Designing a minibinder against a SWIM zinc finger family protein

The target is a SWIM zinc finger family protein from Bacillaceae.

Target sequence, possibly a single domain: MRDFSELMIEMEIHVNETIMKRGLTYYRENRIMDADIFPTHVHGIVNGKGDDYDTIVYLDQFENSICTCPFNGYCKHIAALVFYVQDHNEFMVEETNSFPAEIRGFSKDDLVQMIQTLGERNSFIRQAVLDYIRKEKP

Starting binder sequence: PPGESPAARRARYDALRRQAEALARRGDYAGVGRLAQRELGLPAGRAERALERHRRRLRRLREDPGISAAERLRQFAKADRTFLEIVLHQ

Predicted complex (target, then binder):
Amino acid sequence: MRDFSELMIEMEIHVNETIMKRGLTYYRENRIMDADIFPTHVHGIVNGKGDDYDTIVYLDQFENSICTCPFNGYCKHIAALVFYVQDHNEFMVEETNSFPAEIRGFSKDDLVQMIQTLGERNSFIRQAVLDYIRKEKP
Amino acid sequence: PPGESPAARRARYDALRRQAEALARRGDYAGVGRLAQRELGLPAGRAERALERHRRRLRRLREDPGISAAERLRQFAKADRTFLEIVLHQ
């Protein structure tokens, strides 16, 4: 719904062409591992060489965009995240991920029964729950 | 809080940021996460994940023999600023 043409213009002003091309390649290679789109900014986790970097693109103040990668300036990870935002703006974080709110409506006993039922029906879910328990209880 | 003026909200946020910066200077990143959870409503899962990623990044920087001391300090500062933005920015 939101028009990001101004964001693209700002990126073209601040990010040199070579870095932008590398950013587009990174986006097309599915290196955006996770992203949260807020009204003012996007926080992405971008898979890089040897590390996953935290990248923040400010939608109305692009010049403030940052990344934890070693590059000094506007990096390909920032550019990749801009391309991601342009294609994925329909999923905004509206202050709620409904999953936490929906499961808060159940009692402890209901949640236990839910986990047991799902685990009986799906061995992948059962193993995932067991792995979590073993991780939290050394 | 309801009824809080824009100026009061801004002042409260600025105070929280100074508090978080002081905690980060001491290396108390878990304290930053708890502050954001309590005062800004940051979900506990997001706080935990941000903390885990930040600690891993700091460890990697500390142990990297391929960067100069000056470059390591620059990247530490960059990591700290980014962590604060992630946990304090709604």
């Amino acid at each position: 719904m939101r028009d990001f043409s101004e964001l693209m213009i700002e990126m073209e002003i601040h990010v040199n062409e070579t870095i932008m091309k590398r950013g587009l390649t990174y986006y097309r290679e599915n290196r955006i591992m996770d992203a949260d789109i807020f009204p003012t900014h996007v926080h992405g986790i971008v898979n890089g060489k040897g590390d996953d970097y935290d990248t923040i693109v400010y939608l109305d103040q692009f010049e403030n965009s940052i990344c934890t990668c070693p590059f000094n300036g506007y990096c390909k990870h920032i550019a990749a995240l801009v391309f991601y935002v342009q294609d994925h703006n329909e999923f905004m974080v509206e202050e709620t991920n409904s999953f936490p709110a929906e499961i808060r409506g159940f009692s402890k006993d209901d949640l236990v029964q839910m986990i047991q039922t799902l685990g009986e029906r799906n061995s992948f879910i059962r193993q995932a729950v067991l792995d979590y328990i073993r991780k939290e209880k050394p | 809080p309801p009824g809080e003026s824009p100026a009061a909200r801004r002042a409260r946020y600025d105070a929280l940021r100074r508090q978080a910066e002081a905690l980060a200077r001491r290396g108390d990143y878990a304290g930053v996460g708890r502050l954001a959870q309590r005062e800004l409503g940051l979900p506990a899962g997001r706080a935990e994940r941000a903390l885990e990623r930040h600690r891993r990044r700091l460890r990697r920087l500390r142990e990297d023999p391929g960067i100069s001391a000056a470059e390591r300090l620059r990247q530490f500062a960059k990591a700290d600023r980014t962590f604060l933005e992630i946990v304090l920015h709604q």

All structures and binding effects described here are computed predictions, not laboratory measurements.

Should the replacement of binder arginine 46 to asparagine go into the next round of design?

Result: It is optional; predicted binding is about the same. In helix 3, Arg46 rests against target Phe38, while asparagine makes no lasting contact, so that packing seems dispensable. The starting sequence remains the working design.

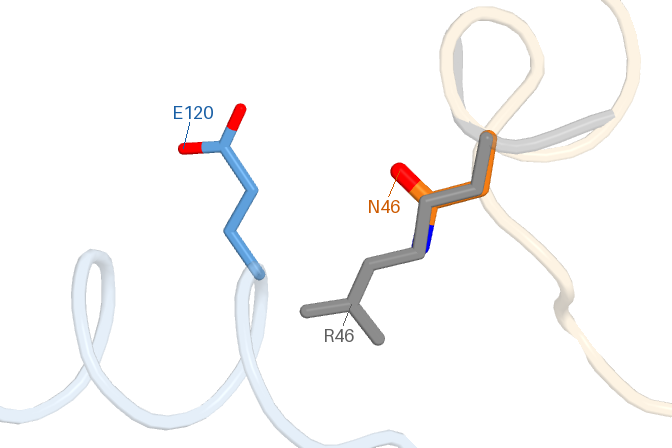
Arginine 46 to asparagine, with the old side chain in gray, the new one in orange and target residues, here Glu120, in blue. In every panel, a dashed line is a polar contact in that particular model; the text goes by what most predictions agree on, which may be fewer bonds.

What does changing arginine 74 to glutamine do to binding?

Result: Predicted binding weakens, and the variant is dropped. Binder Arg74, in helix 4, hydrogen-bonds to the backbone of Pro70 in a target loop. Glutamine only grazes target Asn72, perhaps because it is too short to make the original bond.

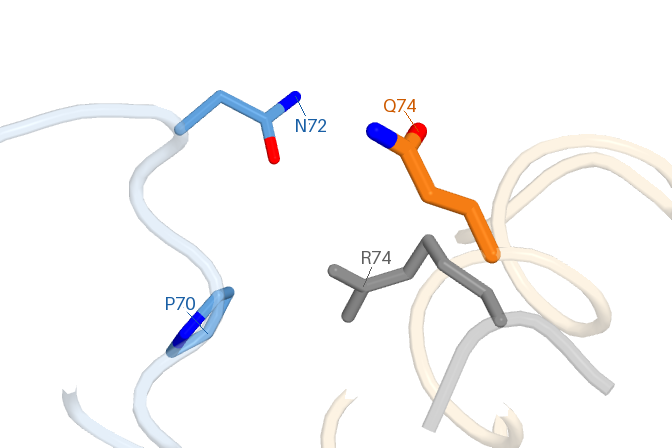
Arginine 74 to glutamine, with target Pro70 and Asn72.

Is isoleucine 86 to alanine bad news for the binder?

Result: Yes, predicted binding is far weaker. Binder Ile86, in helix 4, lies against His43 and Asp54 on the target's strands. Alanine's lone methyl group probably cannot fill that space, though the variant has no reliably modelled position to confirm this. Isoleucine stays.

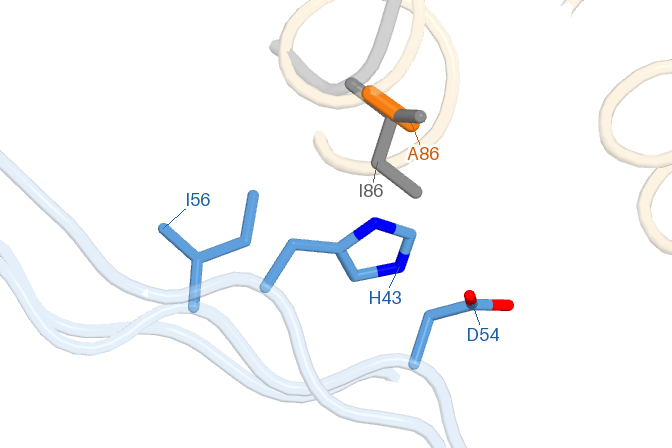
Isoleucine 86 to alanine, overlaid on the earlier pose, with target His43, Asp54 and Ile56.

Should arginine 57 to tryptophan and lysine 78 to tyrosine go forward together?

Result: No; they are predicted to undermine binding severely. Binder Arg57, in helix 3, forms a salt bridge with target Asp54 and hydrogen bonds with Thr68 and the Asp52 backbone. Binder Lys78, in helix 4, bonds to the backbone of target Cys67, Cys69 and Phe71. Neutral aromatic rings are unlikely to reproduce these networks, but no dependable complex emerges, and the blame cannot be divided.

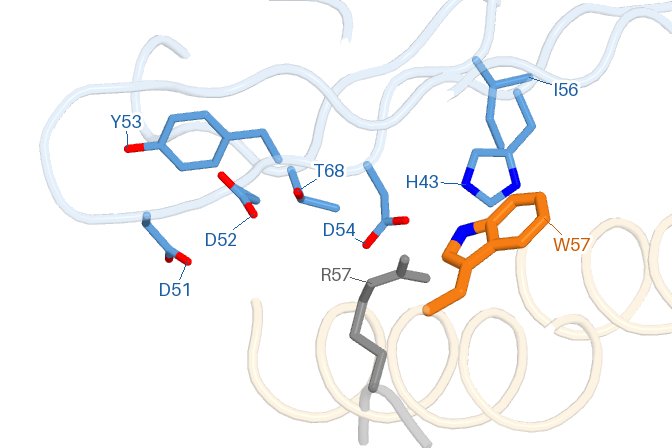
Arginine 57 to tryptophan, with target residues including Asp52, Asp54 and Thr68.

What consequence does arginine 57 to alanine have on its own?

Result: Computed binding becomes far weaker, so arginine stays. The binder can no longer be placed with confidence. Alanine adds no bulk, which suggests that losing arginine's charge and its reach to target Asp52, Asp54 and Thr68 is damaging in itself.

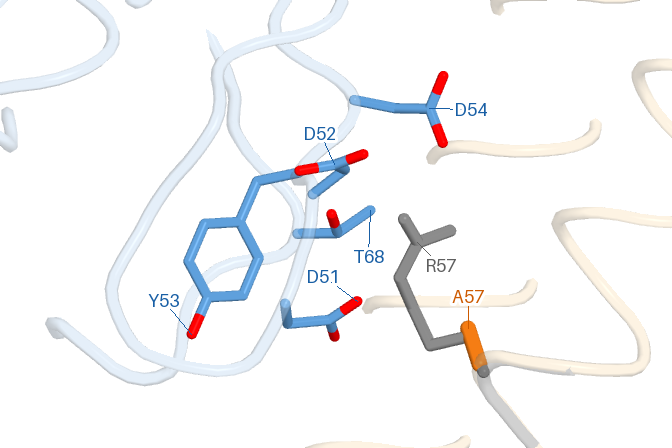
Arginine 57 to alanine, overlaid on the earlier pose, with target residues including Asp52, Asp54 and Thr68.

Does it hurt to combine arginine 57 to lysine with arginine 60 to tryptophan?

Result: Yes, predicted binding falls sharply, and neither is kept. No clear binding position emerges. Lysine retains the charge but lacks the branched tip that lets arginine bond in several directions, while tryptophan cannot make the salt bridge from binder Arg60, in helix 3, to target Asp51. Either loss could be responsible.

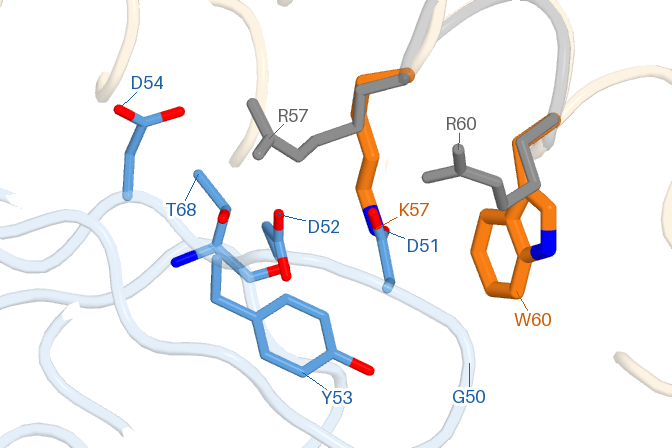
Arginine 57 to lysine and arginine 60 to tryptophan, overlaid on the earlier pose, with target residues including Asp51, Asp54 and Thr68.

Does arginine 74 to lysine belong in the next round?

Result: No; it is expected to weaken binding. Lysine trades the bond to the target's Pro70 backbone for one to Asn72, and binder Arg46 gains a salt bridge with target Asp36. Since glutamine also loses the Pro70 bond, arginine's reach and shape seem to matter beyond its charge.

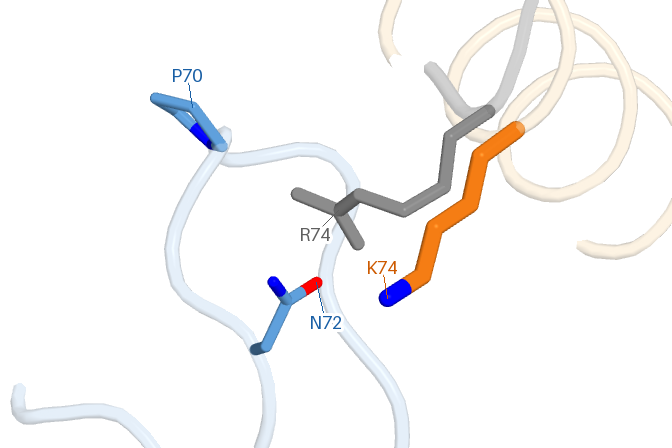
Arginine 74 to lysine, with target Pro70 and Asn72.

How does isoleucine 86 to proline affect binding?

Result: Modelled binding becomes far weaker, and the variant is discarded. Its placement on the target is uncertain. Proline may distort helix 4, but helix-friendly alanine also fares poorly, so lost packing against target His43 and Asp54 is the likelier common cause.

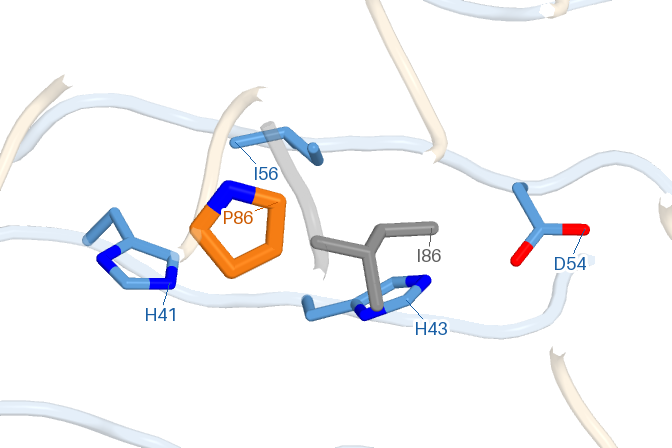
Isoleucine 86 to proline, with target His41, His43, Asp54 and Ile56.

Is threonine 82 to valine bad news for binding?

Result: No, it is good news; predicted binding strengthens, and this variant becomes the working design. Binder Thr82, in helix 4, sits against target Ile66 and Thr68. Valine keeps both contacts and adds target Ile56. It has a methyl group where threonine has a hydroxyl, which probably suits the two nonpolar isoleucines.

The binder also shifts, its Arg46 forming a salt bridge with target Asp36, and its Arg74 and Lys78 meeting target Asn72 and Ile66, respectively.

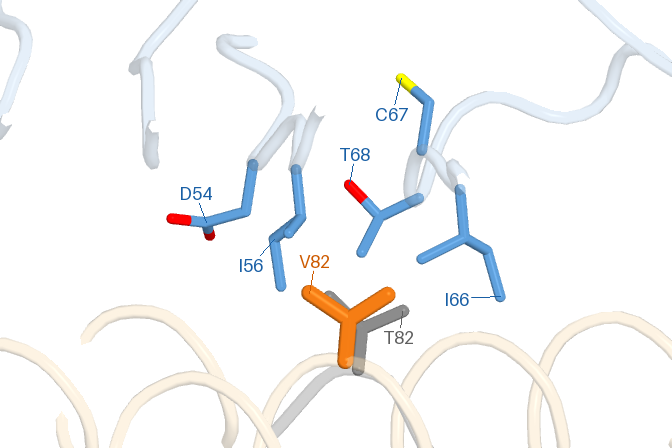
Threonine 82 to valine, with target residues including Ile56, Ile66 and Thr68.

Should arginine 53 to tyrosine and arginine 60 to leucine join the working design?

Result: No; predicted binding is far weaker. These helix 3 positions still touch target Ile45 and Asp51, respectively, but lose their salt bridges to Asp54 and Asp51, and position 60 loses a bond to the target's Gly50 backbone. As the binder moves, its His89 leaves target His41 and its Arg56 pairs with target Asp51 and Asp52. Those new bridges apparently cannot offset removing two positive charges from beside this acidic patch.

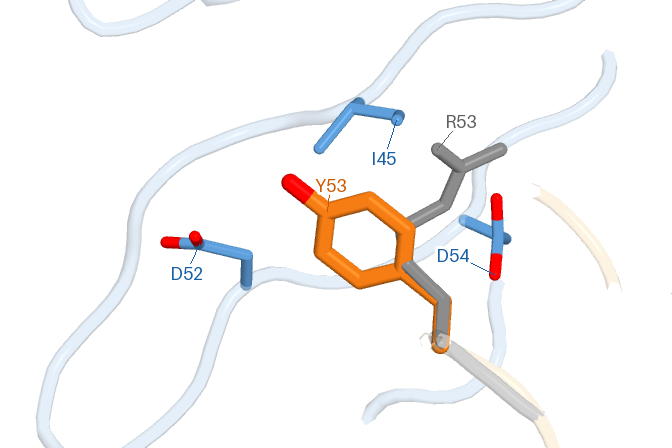
Arginine 53 to tyrosine, with target Ile45, Asp52 and Asp54.

What follows from alanine 36 to valine together with aspartate 64 to alanine?

Result: Computed binding weakens, and both are dropped. Binder position 36, in helix 2, and position 64, in a loop, make no persistent target contact before or after. The binder shifts, bringing its Lys78 against target Thr68 and its Val82 against target Asp54. These contacts do not explain the decline.

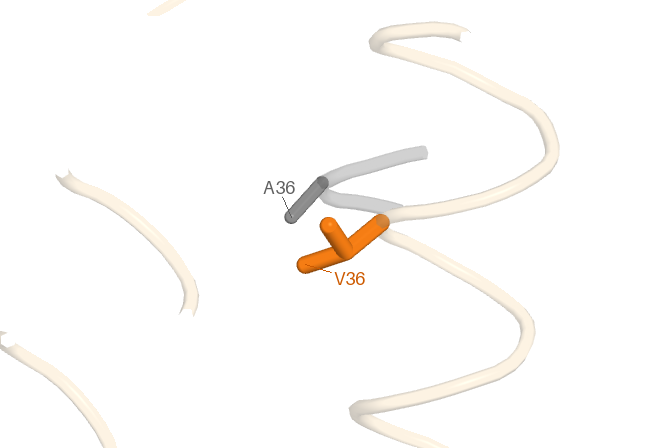
Alanine 36 to valine, with no target residue close enough to draw.

Is the pairing of glutamate 71 to phenylalanine and arginine 74 to tyrosine harmful?

Result: Yes, predicted binding weakens, so neither is adopted. In helix 4, Phe71 settles against target Pro70, which glutamate only brushed, but binder Gln75 loses that contact as the pose changes. Tyr74 bonds to target Asn72 instead of the Pro70 backbone. That echoes the lysine variant, although either replacement may contribute here.

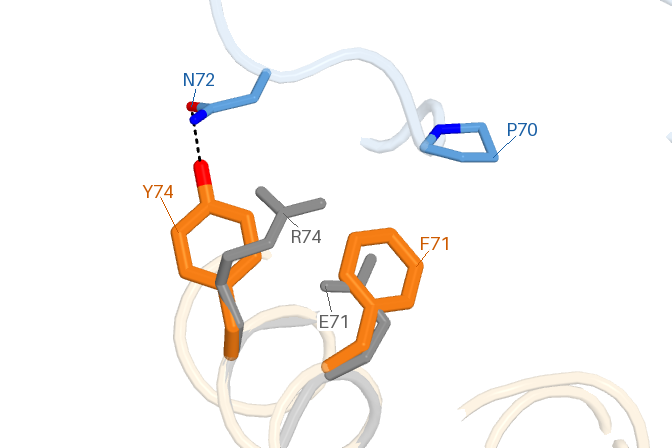
Glutamate 71 to phenylalanine and arginine 74 to tyrosine, with target Pro70 and Asn72.

Should leucine 73 to glutamine and glutamate 85 to isoleucine go forward?

Result: Yes; they are predicted to boost binding, and both join Val82 in the working design. Both lie in helix 4, where position 73 has no steady target contact in either form. Ile85 gives up glutamate's hydrogen bond to target Tyr58 but stays against Ile56, and the repositioned binder lays its Lys78 against target Thr68. A nonpolar neighbour may suit target Ile56 better, but neither replacement is tested alone.

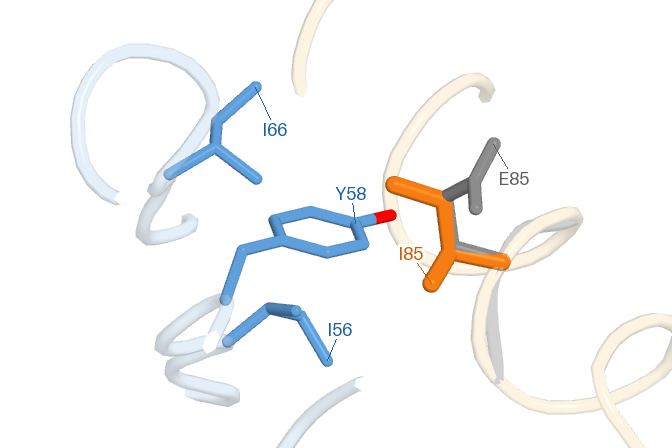
Glutamate 85 to isoleucine, with target Ile56, Tyr58 and Ile66.

What effect does glycine 41 to glutamate have?

Result: Predicted binding weakens, so glycine stays. Neither residue engages the target from this binder loop, leaving no explanation in the contacts. The loop may need a backbone shape that glycine adopts more easily.

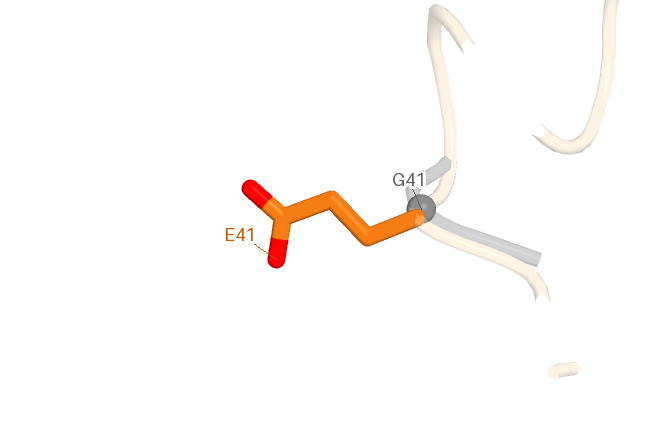
Glycine 41 to glutamate, with no target residue near enough to show.

Are arginine 60 to isoleucine and valine 82 to isoleucine bad news together?

Result: Yes, modelled binding weakens, and both are set aside. Binder Ile60 still touches target Asp51 but cannot bond to the Gly50 backbone. The larger Ile82 adds target Cys67 to its contacts with Ile66 and Thr68. Elsewhere, binder Arg56 gains a salt bridge with target Asp51, while binder Arg74 loses its bond to target Pro70. The lost hydrogen bonds may outweigh these gains.

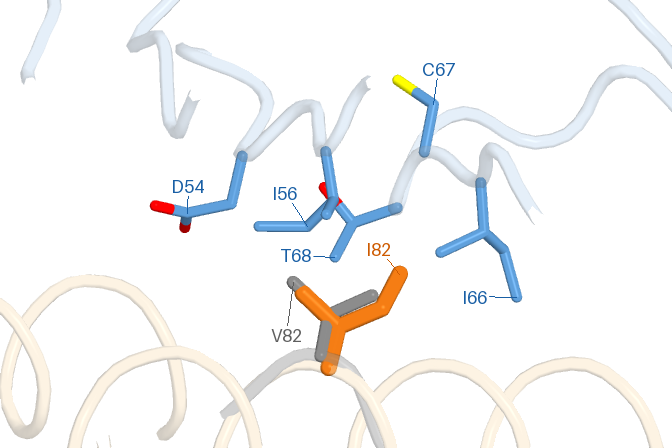
Valine 82 to isoleucine, with target residues including Ile66, Cys67 and Thr68.

Should glutamine 90 to tyrosine be carried forward?

Result: It is optional; predicted binding is about the same, and the working design keeps glutamine. At the binder's tip, tyrosine leans on target Phe38, which glutamine scarcely reaches. An aromatic contact at a chain end may be too mobile to add much.

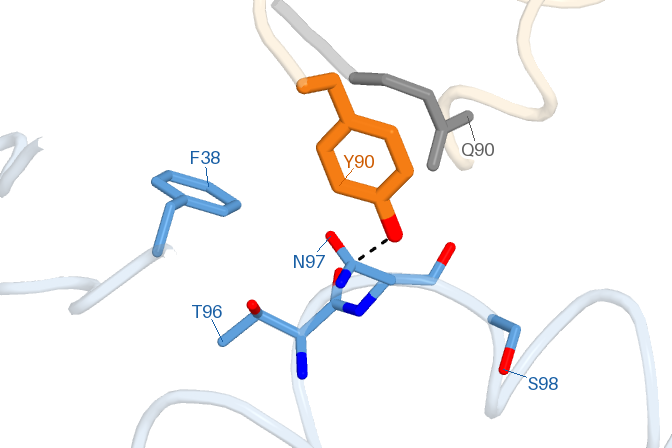
Glutamine 90 to tyrosine, with target Phe38, Thr96, Asn97 and Ser98.

The best design combines threonine 82 to valine, leucine 73 to glutamine and glutamate 85 to isoleucine. It is predicted to bind far better than the start, with a confidently modelled interface.

Final sequence: PPGESPAARRARYDALRRQAEALARRGDYAGVGRLAQRELGLPAGRAERALERHRRRLRRLREDPGISAAERQRQFAKADRVFLIIVLHQ

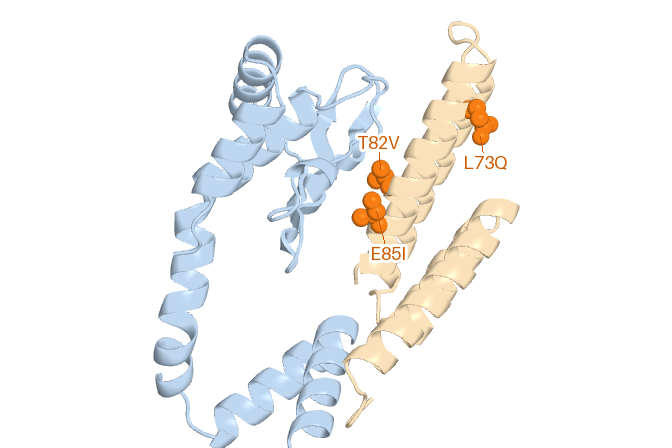
The final complex, with the target in pale blue, the binder in pale orange and the changed side chains as orange spheres.

What, then, does this target want? Along binder helix 3, the predictions favor arginines facing target Asp51, Asp52 and Asp54. The evidence is clearest for Arg57, since Arg53 and Arg60 change only in paired replacements. In helix 4, they favor long, positive hydrogen-bond donors to the target's loop backbone: Arg74 for Pro70 and, less certainly, Lys78 for Cys67, Cys69 and Phe71.

They also favor branched nonpolar side chains further along helix 4: Val82 against target Ile66 and Thr68, Ile86 against target His43 and Asp54, and Ile85, introduced together with binder Gln73, against target Ile56. Binder positions 46 and 90 each tolerate the one replacement tried. The predictions argue against trading the interface's hydrogen-bonding arginines for hydrophobic bulk, assuming lysine can stand in for them, putting alanine or proline at binder position 86, and exchanging the binder's loop Gly41 for glutamate.